# Reading an antibody interface on a GntR-family regulator, edit by edit

## The starting design and how it sat

The target was a GntR-family transcriptional regulator from Microbacteriaceae, possibly one domain of the full protein. GntR regulators are bacterial DNA-binding proteins. The binder was an antibody Fv, a heavy and a light variable domain. Every structure and every binding call below was computed, not measured.

Target sequence: MLIRLDYASSIGLAEQIAGAVRQSIRDGVLSAGEGLPAARALASVLGVNVHTVFRAYSLLRVAGVVEVRQGRGARVLPPPEELPKDVVDAIEALVRGAASRGVVRQQLIRYLEEMS

Starting design, heavy then light: VH: QVQLQQSDAELVKPGASVKISCKASGYTFTSYANHWAKQKPEQGLEWIGYINLSRGIIKYNEKFKGKATLTADKSSSTAYMQLNSLTSEDSAVYFCKRSDLDHWGQGTTLTVSS VL: DIQMTQSPASLSVSVGETVTITCRASENVVFHLAWYQQKQGKSPQLLVYAGVSLADGVPSRFSGSGSGTQYSLKINSLQSEDFGSYYCQHSYSSNRTFGGGTRLEIK

Structure prediction before any mutation:
Amino acid sequence: MLIRLDYASSIGLAEQIAGAVRQSIRDGVLSAGEGLPAARALASVLGVNVHTVFRAYSLLRVAGVVEVRQGRGARVLPPPEELPKDVVDAIEALVRGAASRGVVRQQLIRYLEEMS
Amino acid sequence: QVQLQQSDAELVKPGASVKISCKASGYTFTSYANHWAKQKPEQGLEWIGYINLSRGIIKYNEKFKGKATLTADKSSSTAYMQLNSLTSEDSAVYFCKRSDLDHWGQGTTLTVSS
Amino acid sequence: DIQMTQSPASLSVSVGETVTITCRASENVVFHLAWYQQKQGKSPQLLVYAGVSLADGVPSRFSGSGSGTQYSLKINSLQSEDFGSYYCQHSYSSNRTFGGGTRLEIK
């Protein structure tokens, strides 16, 4: 997993690390069940504060991309089950319709969370 | 309980082909990549390649391109490796394993003998 | 491709001794390194993943260490069931090369 940080970017370092992990999974470099380096080890290699890596792993954990094991670090979770095509089509229509009406994605996400 | 059950040992002649199976159970087959490795007697392990159905990716060790072909059948939860143009150098134990590294098949012994 | 050099190729040691096996990669693998144990006639079993993380169910006498291009597996207070072969493998790229192996024998 190659991680290149852009210190000039408006995107924070933790978000960049999380993005690199997601990209490695999309590219097949990381597969379900594979381990990520321990946060302190990765922080040393990247030359960043360890809390930056903790935050990156937390973003990935909250998003369901990795699980964090007691005292060890993170492992890649299997991808979520594919949604049925009719559900995917409805989501695409919703996102398109919301965008045309100036509704931001964060509002859509919040409504989905509240529906349960 | 995650289990990878490989097909039985094979005894084949040089020049033939063989197809080794690896049947998965106890988990969602398409969610993990399936890896293959070769181990000759008195020698170490060699990585052959992997198939990742969820990403649509098949990757080979360059040494095994043209020798090995990786496939999988979602409906039977079975990964396959075909070995072509067999020679005595292909005599080995072949393992399948899940991408999480914890789960290996029991191995399939291939003997190529005239 | 990343080359993996594992040493020593074999060791003859007694129960209760401490053993260290090393694996050197031709490139920085950034802790994308695993250690396996293989007993005669059996499949390999994972000991250490991500360079330093102990796999579930592995006794605490095993530990992984290292960084960059050099990683080590340490076995403290060797037990009779620890004899067998040991392999490292990198997973830094899509190419997943194994080390040459270390045979650990009683004596």
């Amino acid at each position: 997993m190659l991680i290149r940080l852009d210190y000039a970017s408006s995107i924070g370092l933790a978000e960049q690390i999380a993005g690199a992990v997601r990209q490695s999974i999309r590219d097949g470099v990381l597969s379900a069940g594979e381990g990520l380096p321990a946060a302190r080890a990765l922080a040393s290699v990247l030359g960043v504060n360890v809390h930056t890596v903790f935050r990156a792993y937390s973003l990935l954990r909250v998003a369901g991309v990795v699980e964090v094991r007691q005292g060890r670090g993170a492992r890649v979770l299997p991808p979520p089950e594919e949604l049925p095509k009719d559900v995917v089509d409805a989501i695409e229509a919703l996102v398109r319709g919301a965008a045309s009406r100036g509704v931001v994605r964060q509002q859509l996400i919040r409504y989905l969370e509240e529906m349960s | 309980q995650v289990q990878l059950q490989q097909s039985d040992a094979e005894l084949v002649k040089p020049g033939a082909s063989v197809k080794i199976s690896c049947k998965a159970s106890g988990y969602t087959f398409t969610s993990y990549a399936n890896h293959w490795a070769k181990q000759k007697p008195e020698q170490g392990l060699e990585w052959i390649g992997y198939i990742n159905l969820s990403r649509g990716i098949i990757k080979y060790n360059e040494k095994f391109k043209g020798k090995a072909t990786l496939t999988a059948d979602k409906s039977s939860s079975t990964a396959y490796m075909q070995l072509n143009s067999l020679t005595s150098e292909d005599s080995a134990v072949y393992f399948c394993k899940r991408s999480d590294l914890d789960h290996w098949g029991q191995g399939t012994t291939l003997t190529v003998s005239s | 491709d990343i080359q993996m050099t594992q040493s020593p190729a074999s060791l003859s040691v007694s129960v209760g001794e401490t053993v260290t096996i090393t694996c050197r990669a031709s490139e920085n693998v950034v802790f994308h390194l695993a250690w396996y144990q293989q007993k005669q006639g059996k499949s390999p079993q994972l000991l250490v993943y991500a360079g330093v993380s102990l796999a579930d169910g592995v006794p605490s006498r095993f530990s992984g260490s290292g960084s960059g291009t050099q990683y080590s597996l340490k076995i403290n207070s060797l037990q009779s069931e620890d004899f067998g072969s040991y392999y490292c493998q990198h997973s830094y790229s899509s190419n997943r090369t194994f080390g040459g192996g270390t045979r650990l024998e009683i004596k």

Residues are numbered sequentially along each chain, not by an antibody scheme.

The modelled site combined the target's N-terminus, the loop from Gly28 to Ala38, nearby helix residues such as Ala41 and Val45, three strand arginines (Arg69, Arg72, Arg75) and a proline-rich loop ending near Glu82. Heavy Tyr32 lay against target Ala32 and Pro78, while the side chains of heavy Tyr50 and Ser99 hydrogen-bonded to the backbone of target Gly28 and Ala32. Heavy Asp102 formed a salt bridge with target Arg75.

On the light chain, Phe31 sat against target Pro37, Ala41 and Val45. Light Asp56 paired with target Arg69, and light Arg96 with target Glu34. Light Tyr92 met target Met1 through both its ring and its backbone.

## Light Y92F

The first round changed one residue in CDR-L3. Per the model, binding after light Y92F moved upward relative to the incumbent, here the starting design, and the edit was carried forward. The backbone hydrogen bond to target Met1 survived, and the ring now reached target Leu2 as well as Met1. Losing a polar hydroxyl probably suited these two hydrophobic side chains.

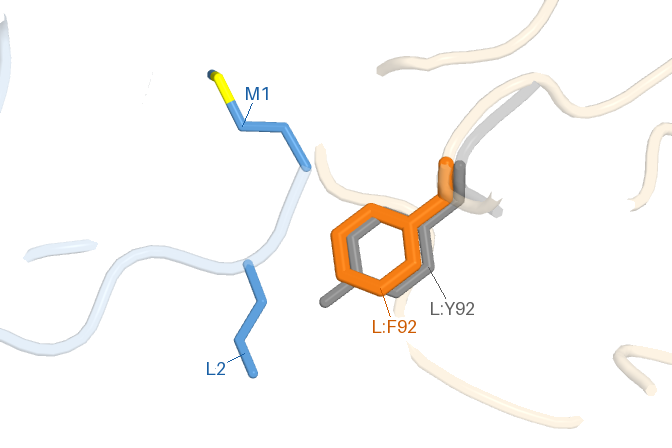
Close-up of light Y92F, with the old side chain in gray, the new one in orange and target residues Met1 and Leu2 in blue. In every panel, a dashed line is a polar contact in that particular model; a bond that most other predictions lack is treated as absent in the text.

## Heavy T28Y + heavy S99W + light F31Y + light D56S

This round touched CDR-H1, CDR-H3, CDR-L1 and CDR-L2. The predicted effect of the four edits on binding was strongly negative, and the incumbent stayed. Before the change, heavy Ser99 hydrogen-bonded to the backbone of target Ala32, light Phe31 filled an apolar patch, and light Asp56 paired with target Arg69; heavy Thr28 had no lasting contact. The model could not place the variant reliably, so there were no new contacts to read. Serine at light 56 could not keep the charge pairing, which may have contributed, but no single edit can be blamed.

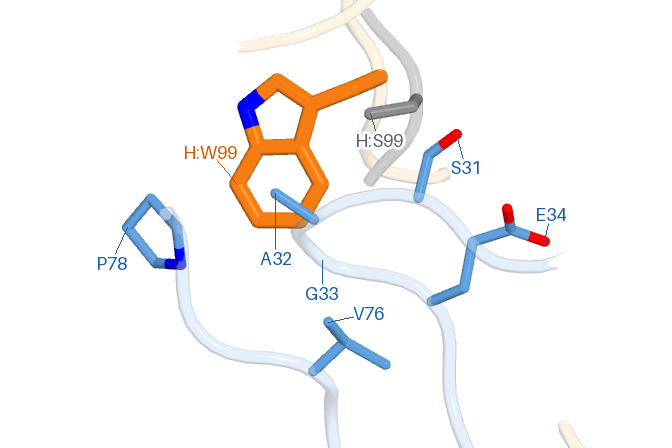
Close-up of heavy S99W, the variant laid onto the earlier design's pose, with target residues Ser31, Ala32, Gly33, Glu34, Val76 and Pro78.

## Light S93I

This was a single edit in CDR-L3, next to Phe92. So, the light S93I variant versus the incumbent: it was predicted to bind much weaker, and it was dropped. Light Ser93 had only grazed target Val29; isoleucine grazed target Met1 and Leu2 instead. Heavy Asp100 even gained a backbone-to-backbone hydrogen bond with target Ala32. The contacts do not explain so large a loss.

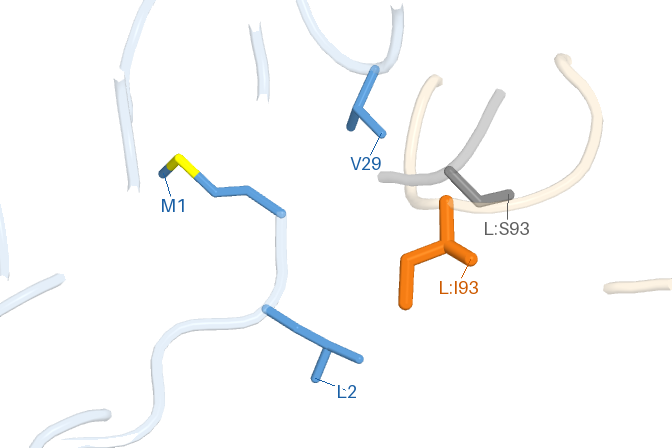
Close-up of light S93I, with target residues Met1, Leu2 and Val29.

## Heavy R55Y + light A50G

One edit fell in CDR-H2, the other in CDR-L2. Per the model, binding after heavy R55Y + light A50G moved sharply downward relative to the incumbent, which was kept. Heavy Arg55 had brushed target Ile25 and Arg26, and light Ala50 had brushed target Gly35, Leu36 and Pro37. The variant's pose was too uncertain to show what replaced those touches. Glycine gave up a small apolar methyl beside Pro37, a possible cost, but the two edits were not separated.

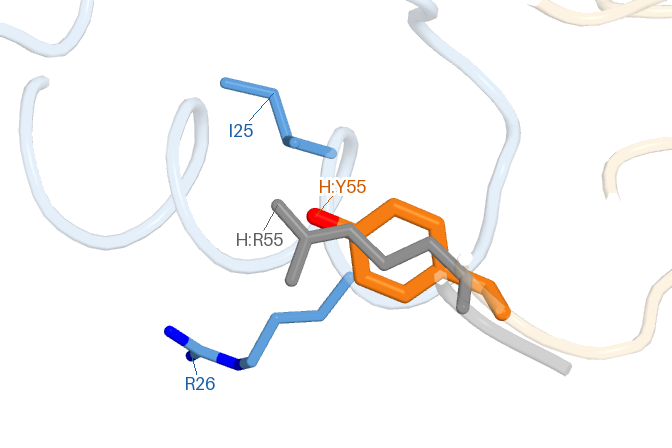
Close-up of heavy R55Y, with target residues Ile25 and Arg26.

## Heavy S54Y + light S94A

This round paired a larger CDR-H2 side chain with a smaller CDR-L3 one. The predicted effect of heavy S54Y + light S94A on binding was positive, and both edits joined the incumbent. Heavy Ser54 had only skimmed target Pro79, whereas Tyr54 lay firmly against Pro79 and Glu82. Heavy Ser31 also came to rest on Pro79. Light Ala94 lost a faint touch on target Val29, and the salt bridge from heavy Asp102 to target Arg75 disappeared. An aromatic ring generally suits a proline surface, so Tyr54 is a plausible source of the gain, though light S94A was never tested apart from it.

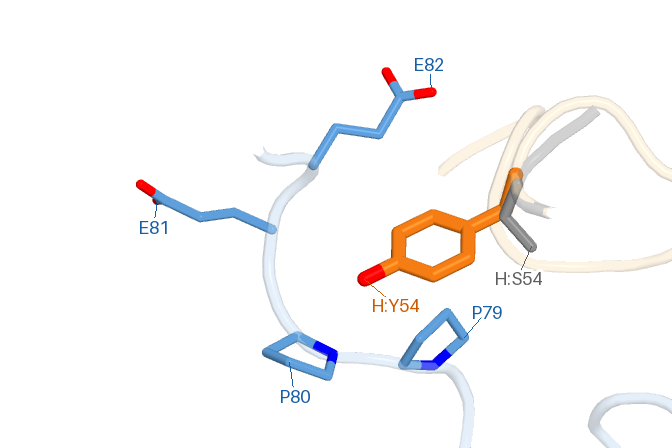
Close-up of heavy S54Y, with target residues Pro79, Pro80, Glu81 and Glu82.

## Heavy S31L + heavy I57H

These edits sat in CDR-H1 and CDR-H2. So, the heavy S31L + heavy I57H variant versus the incumbent: it was predicted to bind weaker, and the incumbent held. Yet the contacts looked richer. Heavy Leu31 covered target Pro78 as well as Pro79, and heavy His57 kept its place against target Asp27 while adding contact with Gly28 and side-chain hydrogen bonds to the backbone of Arg26 and Gly28. Nothing in those contacts accounts for the drop.

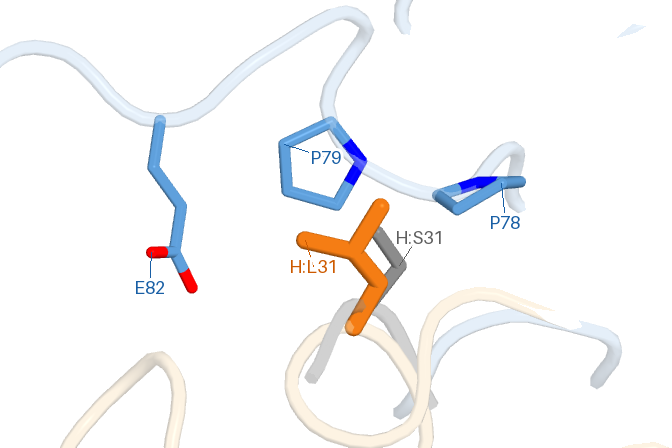
Close-up of heavy S31L, with target residues Pro78, Pro79 and Glu82.

## Heavy Y50D + light H32K + light D56E + light F92I

This set spanned CDR-H2 and all three light-chain loops. Per the model, binding after these four edits moved downward relative to the incumbent, and none was kept. Heavy Asp50 lost the hydrogen bond that Tyr50 had made to the backbone of target Gly28. Light Glu56 only skimmed target Arg69 and Arg72, where Asp56 had formed salt bridges with both.

Elsewhere there were gains. Light Lys32 left target Met1 but paired with Glu34, hydrogen-bonded to the backbone of Gly35 and stayed against Pro37. Heavy Lys59 picked up contacts at target Asp27 and Gly28, and light Ile92 preserved the Met1 contacts. The lost polar contacts at heavy 50 and light 56 may have outweighed these gains.

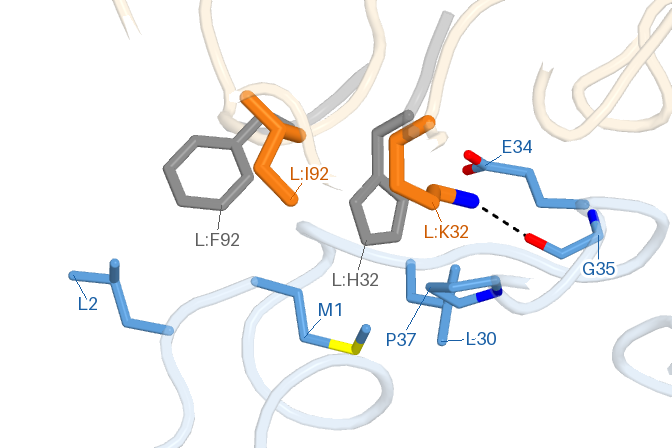
Close-up of light H32K and light F92I, with target residues Met1, Leu2, Leu30, Glu34, Gly35 and Pro37.

## Heavy L53T + light F31L + light H32N + light S93T

This round combined one CDR-H2 edit with three on the light chain. The predicted effect of the set on binding was negative, and the incumbent stayed. Light Leu31 kept target Pro37 and Ala41 and added Val45, while light Ala50 settled against Pro37. But light Asn32 only skimmed target Met1, where His32 had rested on Met1 and Pro37. Heavy Thr53 made no lasting contact, just like Leu53, and light Thr93 touched target Val29 as faintly as serine had.

Farther away, heavy Ile57 left target Asp27, heavy Lys74 lost its salt bridge with Glu82, and light Val30 left Val45. These losses may explain the decline, but they cannot be assigned to one edit.

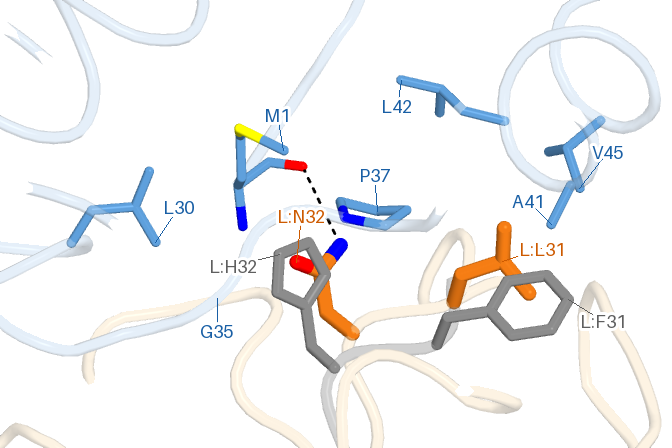
Close-up of light F31L and light H32N, with target residues Met1, Leu30, Gly35, Pro37, Ala41, Leu42 and Val45.

## Light G51A

This was a single small edit in CDR-L2. So, the light G51A variant versus the incumbent: they were predicted to bind about the same, and the incumbent was retained. Neither glycine nor alanine had a lasting target contact. Light Phe31 gained contact with target Val45, without a visible benefit. A methyl group facing no target residue would be expected to matter little.

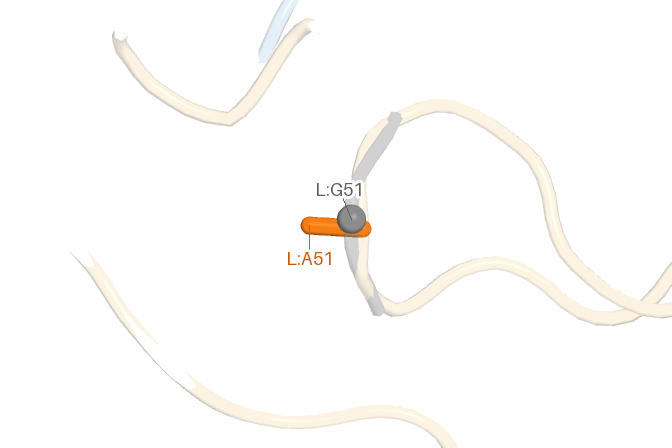
Close-up of light G51A, where no target residue is close enough to be drawn.

## Heavy Y50W + heavy R55M

Both edits were in CDR-H2. Per the model, binding after heavy Y50W + heavy R55M moved sharply downward relative to the incumbent, which stayed in place. Heavy Trp50 lay against target Gly28 but no longer hydrogen-bonded to its backbone as Tyr50 had. Heavy Met55 rested on target Arg26, a fuller contact than arginine's light brushes with Ile25, Arg26 and Pro79. The missing hydrogen bond may have hurt, though the pair leaves the cause open.

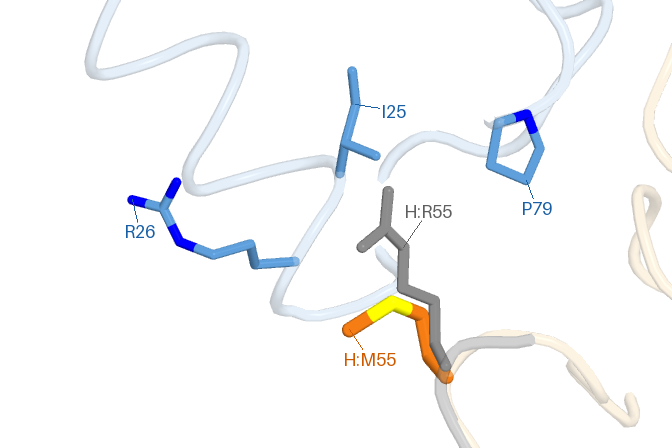
Close-up of heavy R55M, with target residues Ile25, Arg26 and Pro79.

## Heavy Y32F + heavy N52D + light S53A + light R96P

These edits fell in CDR-H1, CDR-H2, CDR-L2 and CDR-L3. The predicted effect of the combination on binding was strongly negative, and it was discarded. In the incumbent, heavy Tyr32 sat against target Ala32 and Pro78, and light Arg96 both paired with Glu34 and hydrogen-bonded to the backbone of Val29. Heavy Asn52 and light Ser53 made only faint contacts, with target Ser31 and Arg72. The variant had no trustworthy placement. Proline at light 96 has no charge to offer Glu34, a likely liability, but the other three edits remain confounded with it.

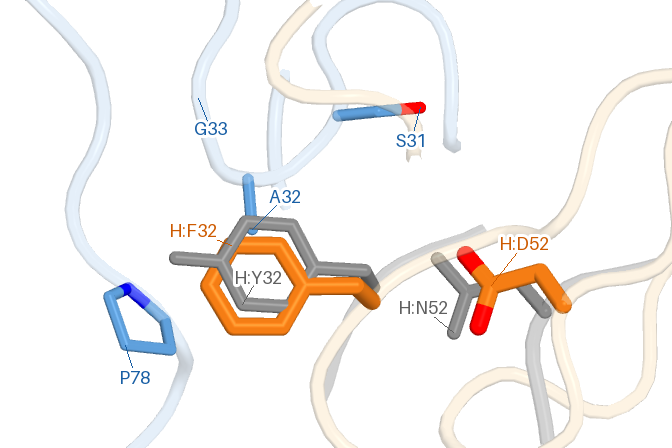
Close-up of heavy Y32F and heavy N52D, with target residues Ser31, Ala32, Gly33 and Pro78.

## Heavy R55K

Here CDR-H2 position 55 was changed alone, with its positive charge retained. So, the heavy R55K variant versus the incumbent: it was predicted to bind weaker, and arginine stayed. Lysine rested on target Arg26, where arginine had lightly touched Ile25, Arg26 and Pro79. Heavy Asp102 regained its salt bridge with target Arg75, while heavy Lys74 lost the one with Glu82. With one salt bridge gained and one lost, the contacts do not settle the reason.

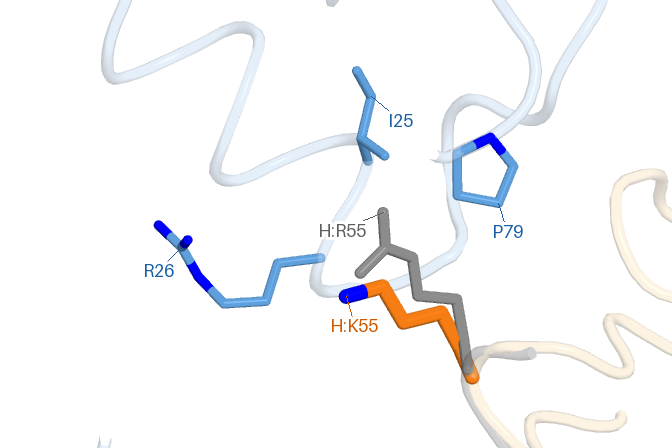
Close-up of heavy R55K, with target residues Ile25, Arg26 and Pro79.

## Heavy T30N + heavy N52F + light L54V + light F92Y

This round restored tyrosine at light 92 alongside edits in CDR-H1, CDR-H2 and CDR-L2. Per the model, binding after the four edits moved sharply downward relative to the incumbent, which was kept. Heavy Asn30 gained a hydrogen bond to target Glu82, and light Tyr92 added a side-chain hydrogen bond to the backbone of Met1 while keeping its other contacts there. Heavy Phe52 merely swapped a faint touch on target Ser31 for one on Pro79. Light Val54 lost the backbone hydrogen bond that Leu54 had made to target Arg72. That loss may have mattered, but it seems small beside the size of the drop.

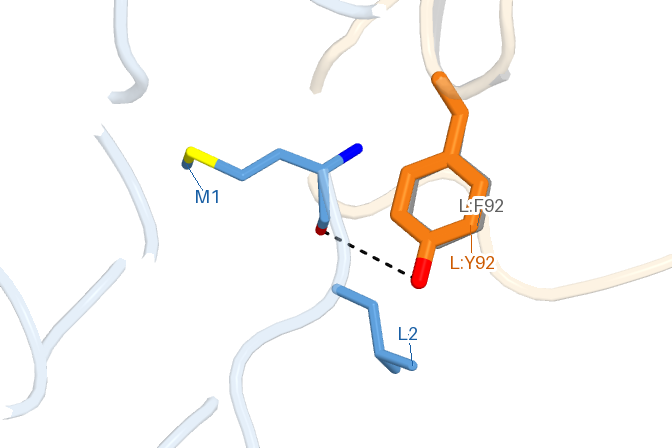
Close-up of light F92Y, with target residues Met1 and Leu2.

## Light V30I + light F31L + light H32S + light S93T

Three neighbouring CDR-L1 residues changed together with one in CDR-L3. The predicted effect of this set on binding was positive, and all four edits were carried forward. Light Ile30 made light contacts across target Met1, Ile3, Pro37, Leu42 and Val45, in place of valine's firmer hold on Val45. Light Leu31 kept Pro37 and Ala41 and added Val45. Light Ser32 gave up the histidine's contacts with Met1 and Pro37 but hydrogen-bonded to the backbone of Met1. Light Ala50 moved against Pro37, and light Thr93 still only grazed Val29.

Aliphatic side chains at light 30 and 31 fit this hydrophobic patch, a reasonable though unisolated explanation. Light F31L and S93T had also appeared in a losing set, so neither guaranteed a gain.

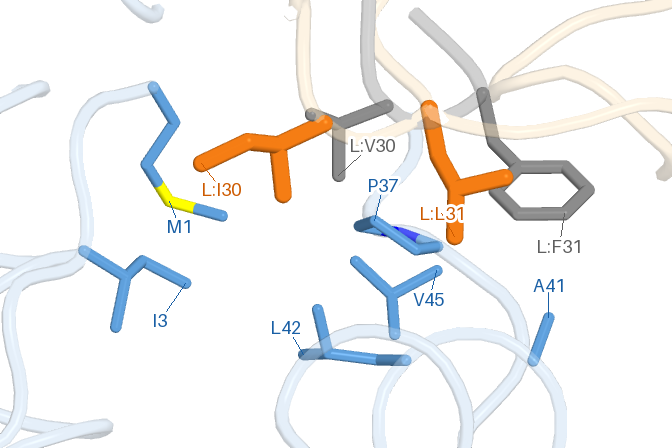
Close-up of light F31L and light V30I, with target residues Met1, Ile3, Pro37, Ala41, Leu42 and Val45.

## Heavy I57S + heavy D100Y + heavy L101Y + light T93W

This round altered CDR-H2, two adjacent CDR-H3 residues and CDR-L3. So, this variant versus the incumbent: it was predicted to bind much weaker, and the incumbent survived. Heavy Asp100 had rested on target Gly33 and heavy Leu101 on Arg75; heavy Ile57 and light Thr93 had made only faint contacts. The variant's placement was too uncertain to interpret. Three much larger side chains may have been hard to accommodate, but which edit did the damage is unknown.

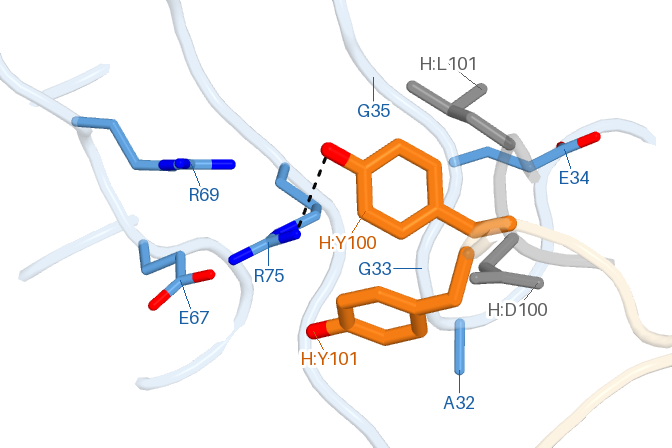
Close-up of heavy D100Y and heavy L101Y, with target residues Ala32, Gly33, Glu34, Gly35, Glu67, Arg69 and Arg75.

## Heavy R55K, on the newer incumbent

The same lysine edit was now tried against the altered light chain. Per the model, binding after heavy R55K moved neither up nor down relative to the incumbent, so arginine remained. Lysine rested on target Ile25, while heavy Tyr54 lost contact with Glu82. The shared positive charge may explain the tolerance here, but the earlier loss shows that it depended on the surrounding design.

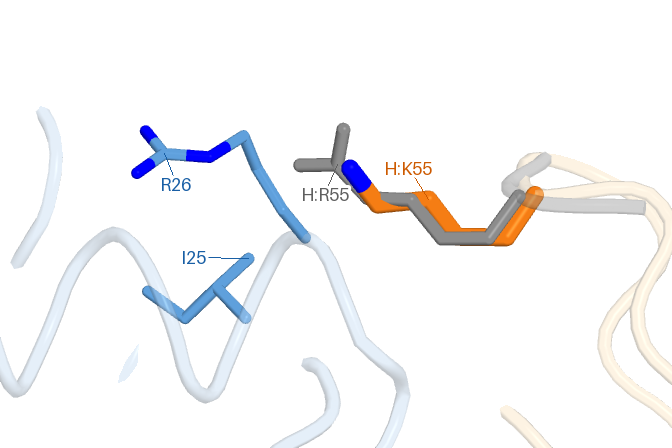
Close-up of heavy R55K, with target residues Ile25 and Arg26.

## The final design

The best design overall carried heavy S54Y and light V30I, F31L, H32S, Y92F, S93T and S94A. It was predicted to bind far better than the starting design, with a confidently modelled interface.

Final design, heavy then light: VH: QVQLQQSDAELVKPGASVKISCKASGYTFTSYANHWAKQKPEQGLEWIGYINLYRGIIKYNEKFKGKATLTADKSSSTAYMQLNSLTSEDSAVYFCKRSDLDHWGQGTTLTVSS VL: DIQMTQSPASLSVSVGETVTITCRASENVILSLAWYQQKQGKSPQLLVYAGVSLADGVPSRFSGSGSGTQYSLKINSLQSEDFGSYYCQHSFTANRTFGGGTRLEIK

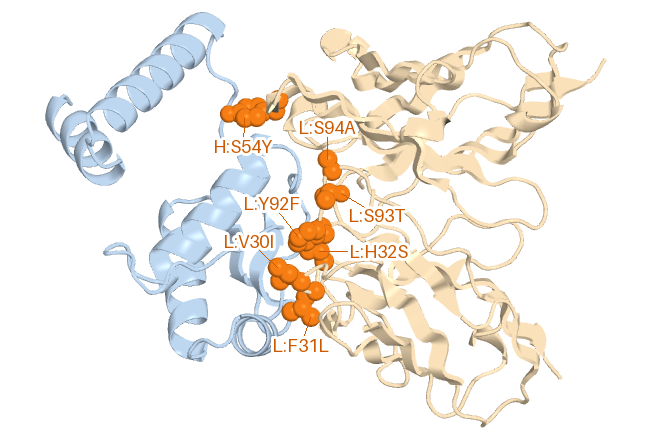
The whole final complex, with the target in pale blue, the binder in pale orange and the side chains that differ from the start as orange spheres.

## What this target wants from a binder

The predictions favor apolar side chains around the target's N-terminus and the neighbouring helix. Phenylalanine at light 92 has the clearest support, having won alone against tyrosine. Aliphatic residues at light 30 and 31 and a small polar serine at light 32 did well together, but their separate contributions are unknown. At light 93, isoleucine was strongly disfavored on its own; serine and threonine both appeared in winning designs.

On the heavy chain, tyrosine at 54 suits the Pro79 and Glu82 surface, with the caveat that it arrived alongside light S94A. Tyrosine at 50 is worth keeping for its hydrogen bond to the backbone of Gly28, since both sets that replaced it lost. Arginine at 55 is the safer choice, as lysine was worse in one background and neutral in another.

Charge should stay matched: an acid at light 56 for Arg69 and Arg72, with aspartate preferred over glutamate on limited evidence, and arginine at light 96 for Glu34. Heavy Tyr32, Ser99, Asp100 and Leu101 also line the final interface, and every set that altered them lost heavily, though none was tested alone. The predictions advise against bulky replacements in CDR-H3, against discarding these charge pairs, and against assuming that more contacts mean better binding.